The target is a short-chain dehydrogenase from Pseudomonadota, possibly a single domain of the full protein. The binding site spans helices and loops and mixes aromatic side chains with basic ones.

Target sequence: MDLGLEGRTAVVVGASKGIGRGIARALAAEGCNLFLLARNAEELAATARAITEEFGVSATPIAADVSDTASVSAAAAAVRAKVPEINILATSVGTAIRRQDRTITWSDADWQADIDIKVTGILRVIREFEGMIATDGSGRIVNITGASGLMTWMPALNYGMNNAAMIHASGYLAADMADRGITVNTVVPGIIGTEWREGWAGGMAGDQDKEDWLGEFCGGKGIIARRWGKVEEIGDAVAFLASDRASYITGTRMVVDGGLTANIR

Starting minibinder, 78 residues: MKQEIMRINDDFKFLVTLYDNGFEVEPYVEDGDEDGEGLTYSMPYDAEVRALDDDQLKARIRKKIGNPKAIDFIVENR

Computed backbone of the complex, before any changes:
């Protein structure tokens, strides 16, 4: 299946590692030229260099902090200085690390900081970039959310709330942008084995076979596939939603979770 | 409630939390943008578990947690 992405321009936010790097790699593999945004300039530059070396596309790193309006505005200006428009805006932004504290006991400031990254931070990115998105029917916004927005998953109240908000916002944004021919969708990952999580699983398994341990761990979580997903599997879903093959898909949530949420009906 | 941060190896730590009715083990993340969402392992202390002696409990936990220090901490403080 030809996705029609060759030569298109994508902005990937949260692109330095993990799922965001998987998205950037999947789009690069389809021939997209990339602008990569993340906070860590060194990691981002390394990711950009690796992508250009492997896929032969343009990958431009731009350090940006989604919680800082001036930072996002500067990033958007830097992209605008290089290209007149973009086709794809993909976001994969992590939130505050879960602590043992029950999140209902967080201060208002803690809550506000978390929301400002995962909810208002993403909306800020969309606001700053939407005017650059192509209106010829190729315009795409794809936001990564998370299974905690669809299921109760203690103690991650903040994740659940923020992810549910962003999943629901997809429909509103899709309606808002429909007359410009821009589709807006979310991908809802389950548990994804990032490089860090793969190392953690190795440590938890100890002297046990890691794949056997992981199968029991994921099965115990209720994942039907009895494994966690790969970042490439999320990247492939994003590439499809960003393609010409998804032109009638807007306002949706694409669940990519190995069956984790299948039993919550 | 007791908590202890334990090193798995040079790169990874986890947090062990003990409750009256069970325990949890999860990744401990200091810096960076990785998170431990979905990685918590929990075991409730039901009647069967409470009846286990120390060696039996260690064996049961070892099936899920391959770290001797974490196992010892959980069993010693149950």
């Amino acid at each position: 299946m030809d996705l029609g992405l060759e030569g298109r321009t994508a902005v990937v936010v949260g692109a330095s590692k993990g799922i965001g790097r998987g998205i950037a790699r999947a789009l690069a593999a389809e021939g997209c030229n990339l602008f990569l945004l993340a906070r860590n300039a060194e990691e981002l530059a390394a990711t950009a260099r690796a992508i250009t070396e492997e896929f032969g596309v343009s990958a431009t790193p731009i350090a940006a902090d989604v919680s800082d309006t001036a930072s996002v505005s500067a990033a958007a200006a830097a992209v605008r200085a290089k290209v007149p428009e973009i086709n794809i805006l993909a976001t994969s932004v992590g939130t505050a690390i879960r602590r043992q504290d029950r999140t209902i006991t967080w201060s208002d400031a803690d809550w506000q900081a978390d929301i400002d990254i995962k909810v208002t931070g993403i909306l800020r990115v969309i606001r700053e970039f939407e005017g650059m998105i192509a209106t010829d029917g190729s315009g795409r916004i794809v936001n990564i959310t998370g299974a905690s927005g669809l299921m109760t998953w203690m103690p991650a109240l903040n994740y659940g709330m923020n992810n549910a908000a962003m999943i629901h916002a997809s429909g509103y944004l899709a309606a808002d942008m429909a007359d410009r021919g821009i589709t807006v969708n979310t991908v809802v990952p389950g548990i994804i084995g990032t490089e860090w999580r793969e190392g953690w699983a190795g440590g938890m398994a100890g002297d046990q076979d890691k794949e056997d341990w992981l199968g029991e761990f994921c099965g115990g979580k209720g994942i039907i596939a009895r494994r966690w997903g790969k970042v490439e599997e999320i990247g492939d879903a994003v590439a499809f939603l960003a393609s010409d093959r998804a032109s009638y898909i807007t306002g949706t949530r694409m669940v990519v979770d190995g069956g984790l949420t299948a039993n919550i009906r | 409630m007791k908590q202890e941060i334990m090193r798995i190896n040079d790169d990874f730590k986890f947090l062990v939390t003990l409750y009256d009715n069970g325990f949890e083990v999860e990744p401990y993340v200091e810096d960076g943008d990785e998170d431990g969402e979905g990685l918590t392992y929990s075991m409730p202390y039901d009647a069967e578990v409470r009846a286990l002696d120390d060696d039996q409990l260690k064996a049961r936990i070892r099936k899920k947690i391959g770290n001797p220090k974490a196992i010892d901490f959980i069993v010693e403080n149950r």

At the start, the binder's strands lie against target W196, W200 and M204, while an acidic binder loop reaches target S148, Y159 and R197. All structures and changes in binding described here are computed, not measured. Each variant carries one binder mutation and is compared with the working design, the best one up to that point.

## Variant 1: D35→S

D35, in the acidic loop, rests against target Y159 and forms a salt bridge and a backbone hydrogen bond with R197. The predicted effect of serine is neutral, and D35 stays. S35 keeps the backbone bond and trades the salt bridge for a hydrogen bond to Y159, which may offset the loss.

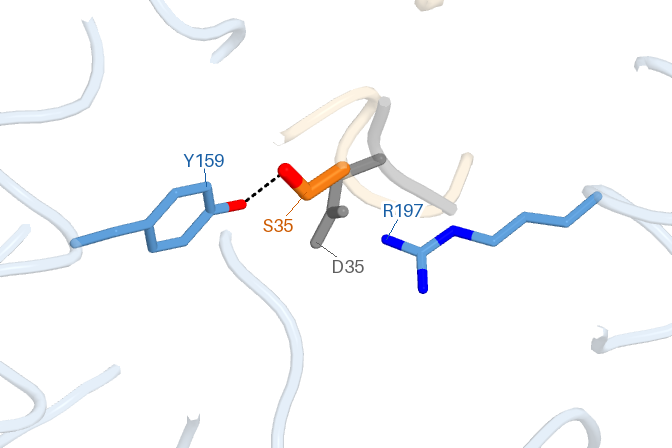
D35→S beside target Y159 and R197, with the old side chain in gray, the new one in orange and target residues in blue. Dashes in these pictures mark polar contacts in a single prediction; the text follows the consensus of the predictions, so the two can differ.

## Variant 2: P27→Y

P27, in the third strand, sits against target W196 and W200. Tyrosine is strongly disfavored by the calculation and is dropped. The model cannot place this variant reliably, so its contacts are unknown. A plausible inference is that the two tryptophans leave room for a compact ring but not a large aromatic one.

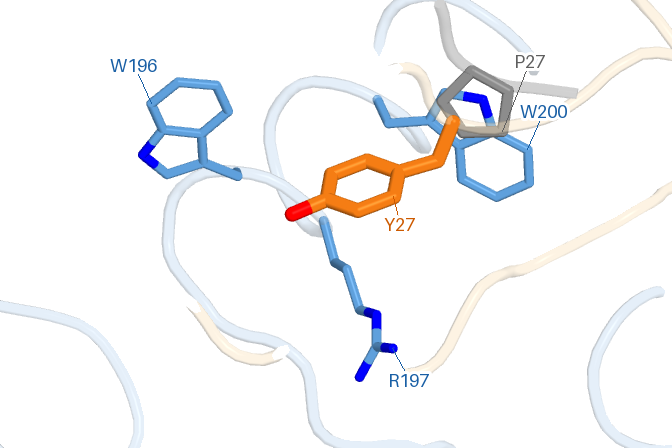
P27→Y with target W196, R197 and W200.

## Variant 3: F12→Y

F12, in the second strand, lies on target W196, G199 and W200. By the model, the tyrosine variant is about as likely to bind, and it is not adopted. Y12 touches the same residues, and its hydroxyl appears to find no partner.

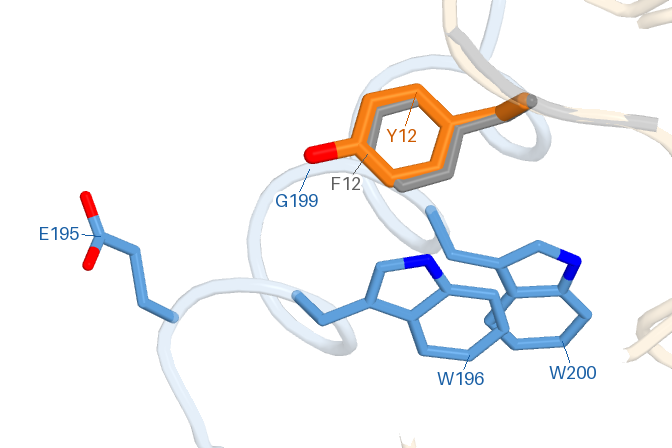
F12→Y with target E195, W196, G199 and W200.

## Variant 4: K63→S

K63, in the second helix, only grazes target Q208 and W213. The calculation shows no preference, so lysine remains. S63 still brushes Q208, suggesting that the long side chain adds little.

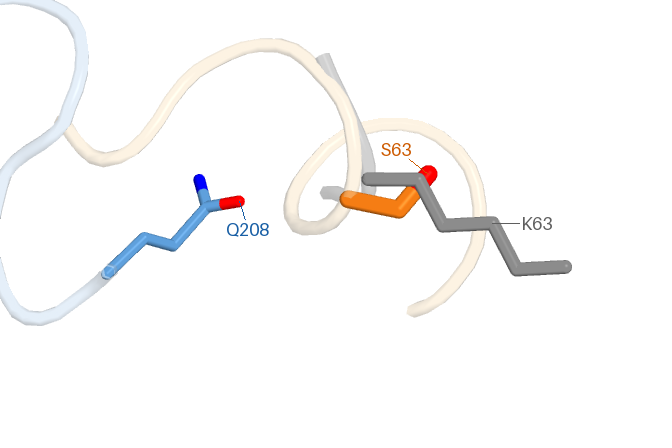
K63→S near target Q208.

## Variant 5: T40→S

Loop residue T40 makes a backbone hydrogen bond to target K221. Predicted binding is essentially unchanged, and T40 is retained. Serine makes the same bond, which presumably has no need of threonine's methyl group.

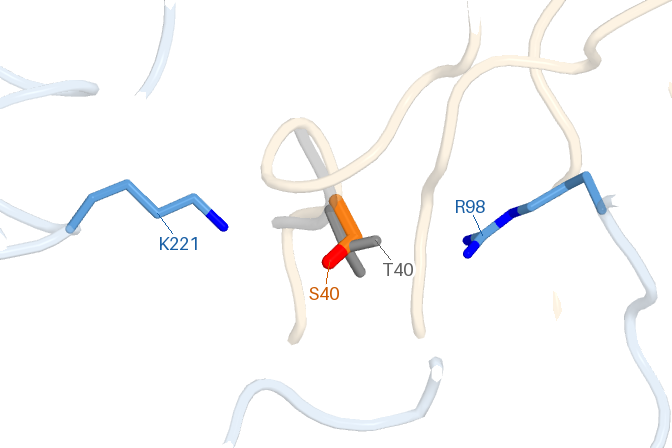
T40→S with target R98 and K221.

## Variant 6: F12→H

Histidine replaces the phenyl ring that covers target W196, G199 and W200. The predicted effect is positive, and H12 enters the working design. It preserves the packing and adds hydrogen bonds to the backbone of W196 and W200, while binder N9 gains one to the backbone of target G199. Since tyrosine made no difference, the benefit probably comes from polar atoms within the ring, positioned to reach the target's main chain.

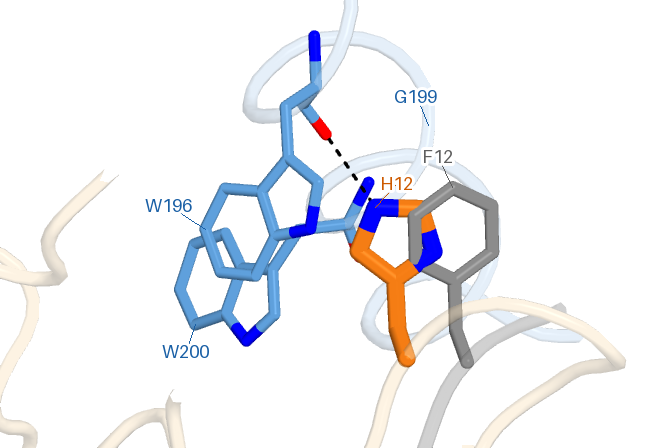
F12→H with target W196, G199 and W200.

## Variant 7: Y41→V

Y41, in the fourth strand, has no consistent contact with the target. Valine is favored by the calculation and is carried forward. V41 settles against target M204 and F217, suggesting that a short, branched side chain, well suited to a strand, fits this nonpolar patch better. Elsewhere, binder D35 gains a hydrogen bond to target Y159, while binder N9 and K63 lose theirs to target G199 and Q208, respectively.

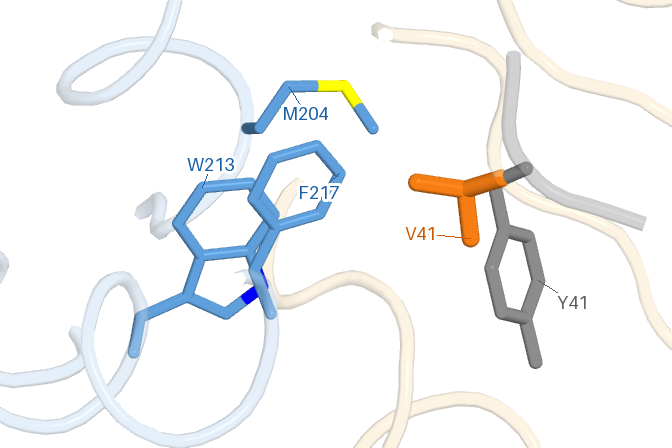
Y41→V with target M204, W213 and F217.

## Variant 8: G36→T

G36, in the acidic loop, makes no lasting contact with the target. The threonine variant is more likely to bind, by the model, and becomes the working design. T36 leans on target W196. Binder E34 exchanges a hydrogen bond to target T194 for a salt bridge with K17, and binder K63 gains a backbone hydrogen bond to target W213. Threonine may help both by covering more of the tryptophan and by restraining the loop.

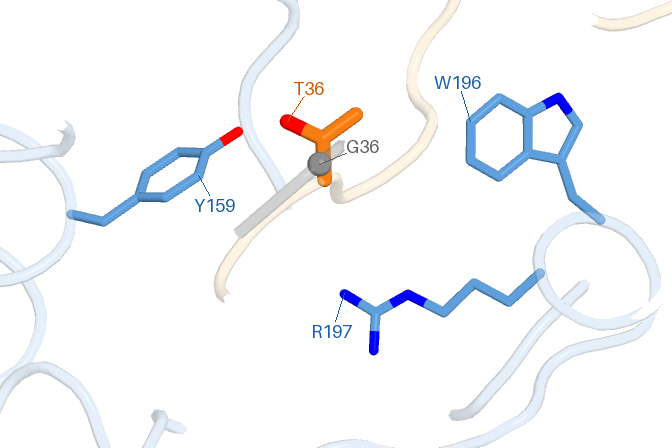
G36→T with target Y159, W196 and R197.

## Variant 9: E30→W

Loop residue E30 makes only glancing contact with target R98. The mutation has a negative predicted effect and is discarded. W30 finds no stable partner on the target. The contacts explain little here, although losing a negative charge near an arginine could be costly.

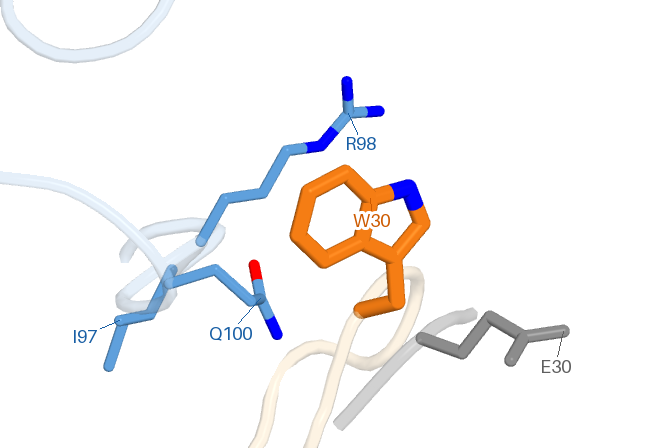
E30→W with target I97, R98 and Q100.

## Variant 10: L39→Y

L39 extends from its loop to nestle among target R197, W200 and F217. By the model, the tyrosine variant is far less likely to bind, so leucine stays. Y39 also reaches target I191 and W228 and hydrogen-bonds to R197, but binder D11, E37 and K63 lose backbone hydrogen bonds to target W196, R197 and W213, respectively. The larger ring seems to fit only by displacing other parts of the interface.

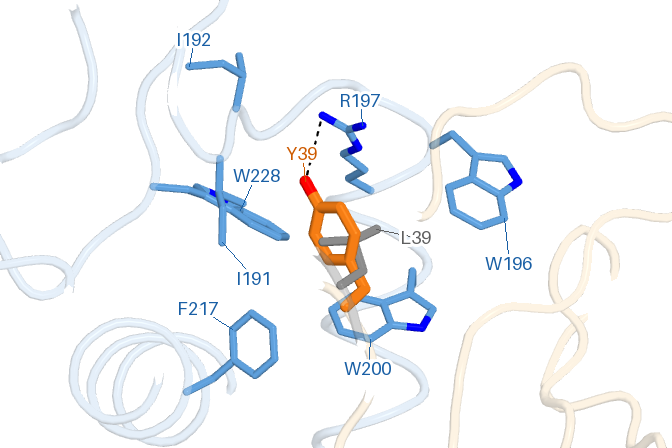
L39→Y among target I191, R197, W200, F217 and W228.

## Variant 11: E26→D

E26, in the third strand, bonds with target R98 and Q100 in the starting design but has no persistent partner in the working design. Aspartate is neither favored nor disfavored by the calculation, and E26 remains. D26 just skims Q100, consistent with a position that now contributes little.

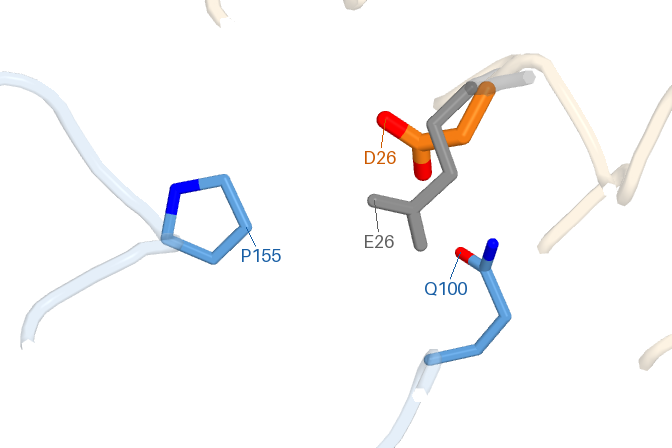
E26→D near target Q100 and P155.

## Variant 12: F14→V

F14, in the second strand, rests on target M204 in the working design. The calculation favors valine, and the mutation is kept. V14 itself only brushes target W200 and M204, but binder I8 now packs against M204 and binder N9 regains its hydrogen bond to the backbone of target G199. Binder D11 loses its bond to target W196. Removing the bulky ring may let the first strand sit closer to the target helix.

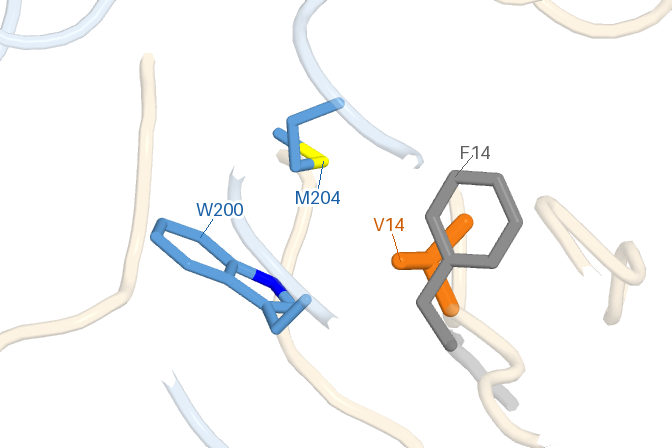
F14→V with target W200 and M204.

## Variant 13: R62→V

R62, in the second helix, lies against target Q208 and forms a backbone hydrogen bond with it. The predicted effect is negligible, and arginine is retained. V62 loses the packing but keeps the bond, so the arginine side chain is probably dispensable for this contact.

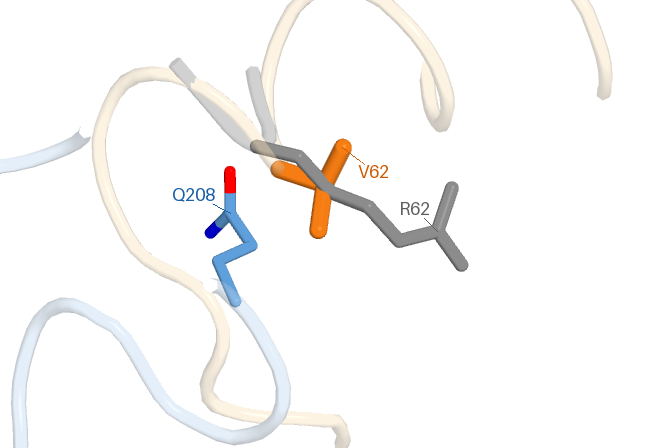
R62→V beside target Q208.

## Variant 14: I8→L

I8, in the first strand, covers target G203 and M204. The model finds the two designs about equally likely to bind, leaving I8 in place. Leucine touches the same pair, which apparently accepts either isomer.

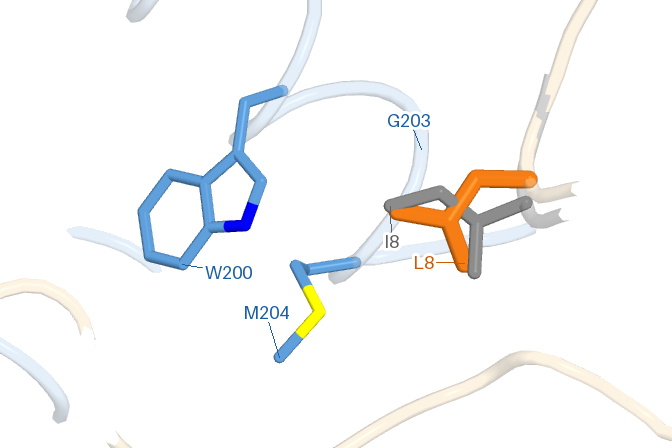
I8→L with target W200, G203 and M204.

## Variant 15: L39→F

Phenylalanine replaces the leucine held among target R197, W200 and F217. It is disfavored by the calculation and is not kept. F39 adds contacts with target I191 and W228, but binder E37 loses its hydrogen bonds to target S148 and R197, and binder P27 comes away from target W196. Both aromatic replacements lower predicted binding, pointing to ring bulk as the likely cause, with tyrosine's hydroxyl perhaps worsening the fit.

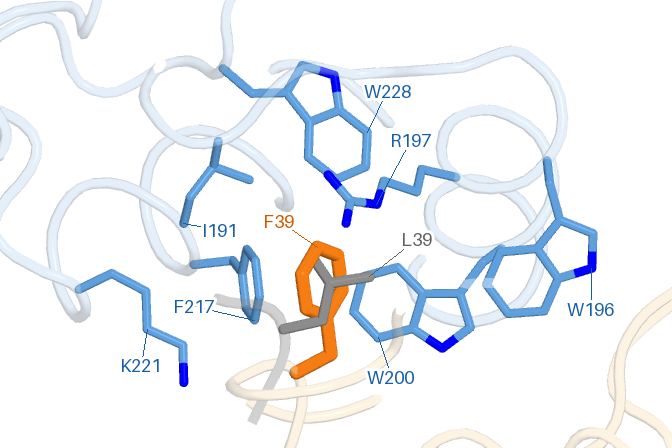
L39→F among target I191, W196, R197, W200, F217 and W228.

## The design and its interface

The best design combines F12→H, F14→V, G36→T and Y41→V. By the model, it is far more likely to bind than the starting design, and its interface is predicted with confidence.

Final sequence: MKQEIMRINDDHKVLVTLYDNGFEVEPYVEDGDEDTEGLTVSMPYDAEVRALDDDQLKARIRKKIGNPKAIDFIVENR

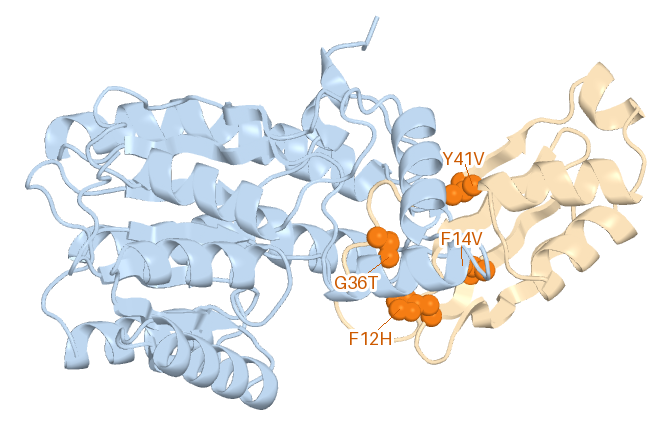
The final complex, with the target in pale blue, the binder in pale orange and side chains that differ from the start as orange spheres.

The predictions favor compact binder side chains over the surface formed by target W196, W200, M204 and F217: proline at 27, threonine at 36, leucine at 39, valine at 41 and isoleucine or leucine at 8, with a small valine nearby at 14. At binder position 12 they favor histidine, which both packs and hydrogen-bonds to the target backbone.

Around this core, binder D33, E34 and D35 form modelled salt bridges with the target's basic K17, R39 and R197, and binder E37 hydrogen-bonds to target S148. Serine serves about as well at 35. Binder positions 40, 62 and 63 make backbone hydrogen bonds and tolerate the smaller residues tried. The predictions disfavor tyrosine at 27, tryptophan at 30 and either aromatic ring tried at 39, where added local contact comes with the loss of hydrogen bonds elsewhere.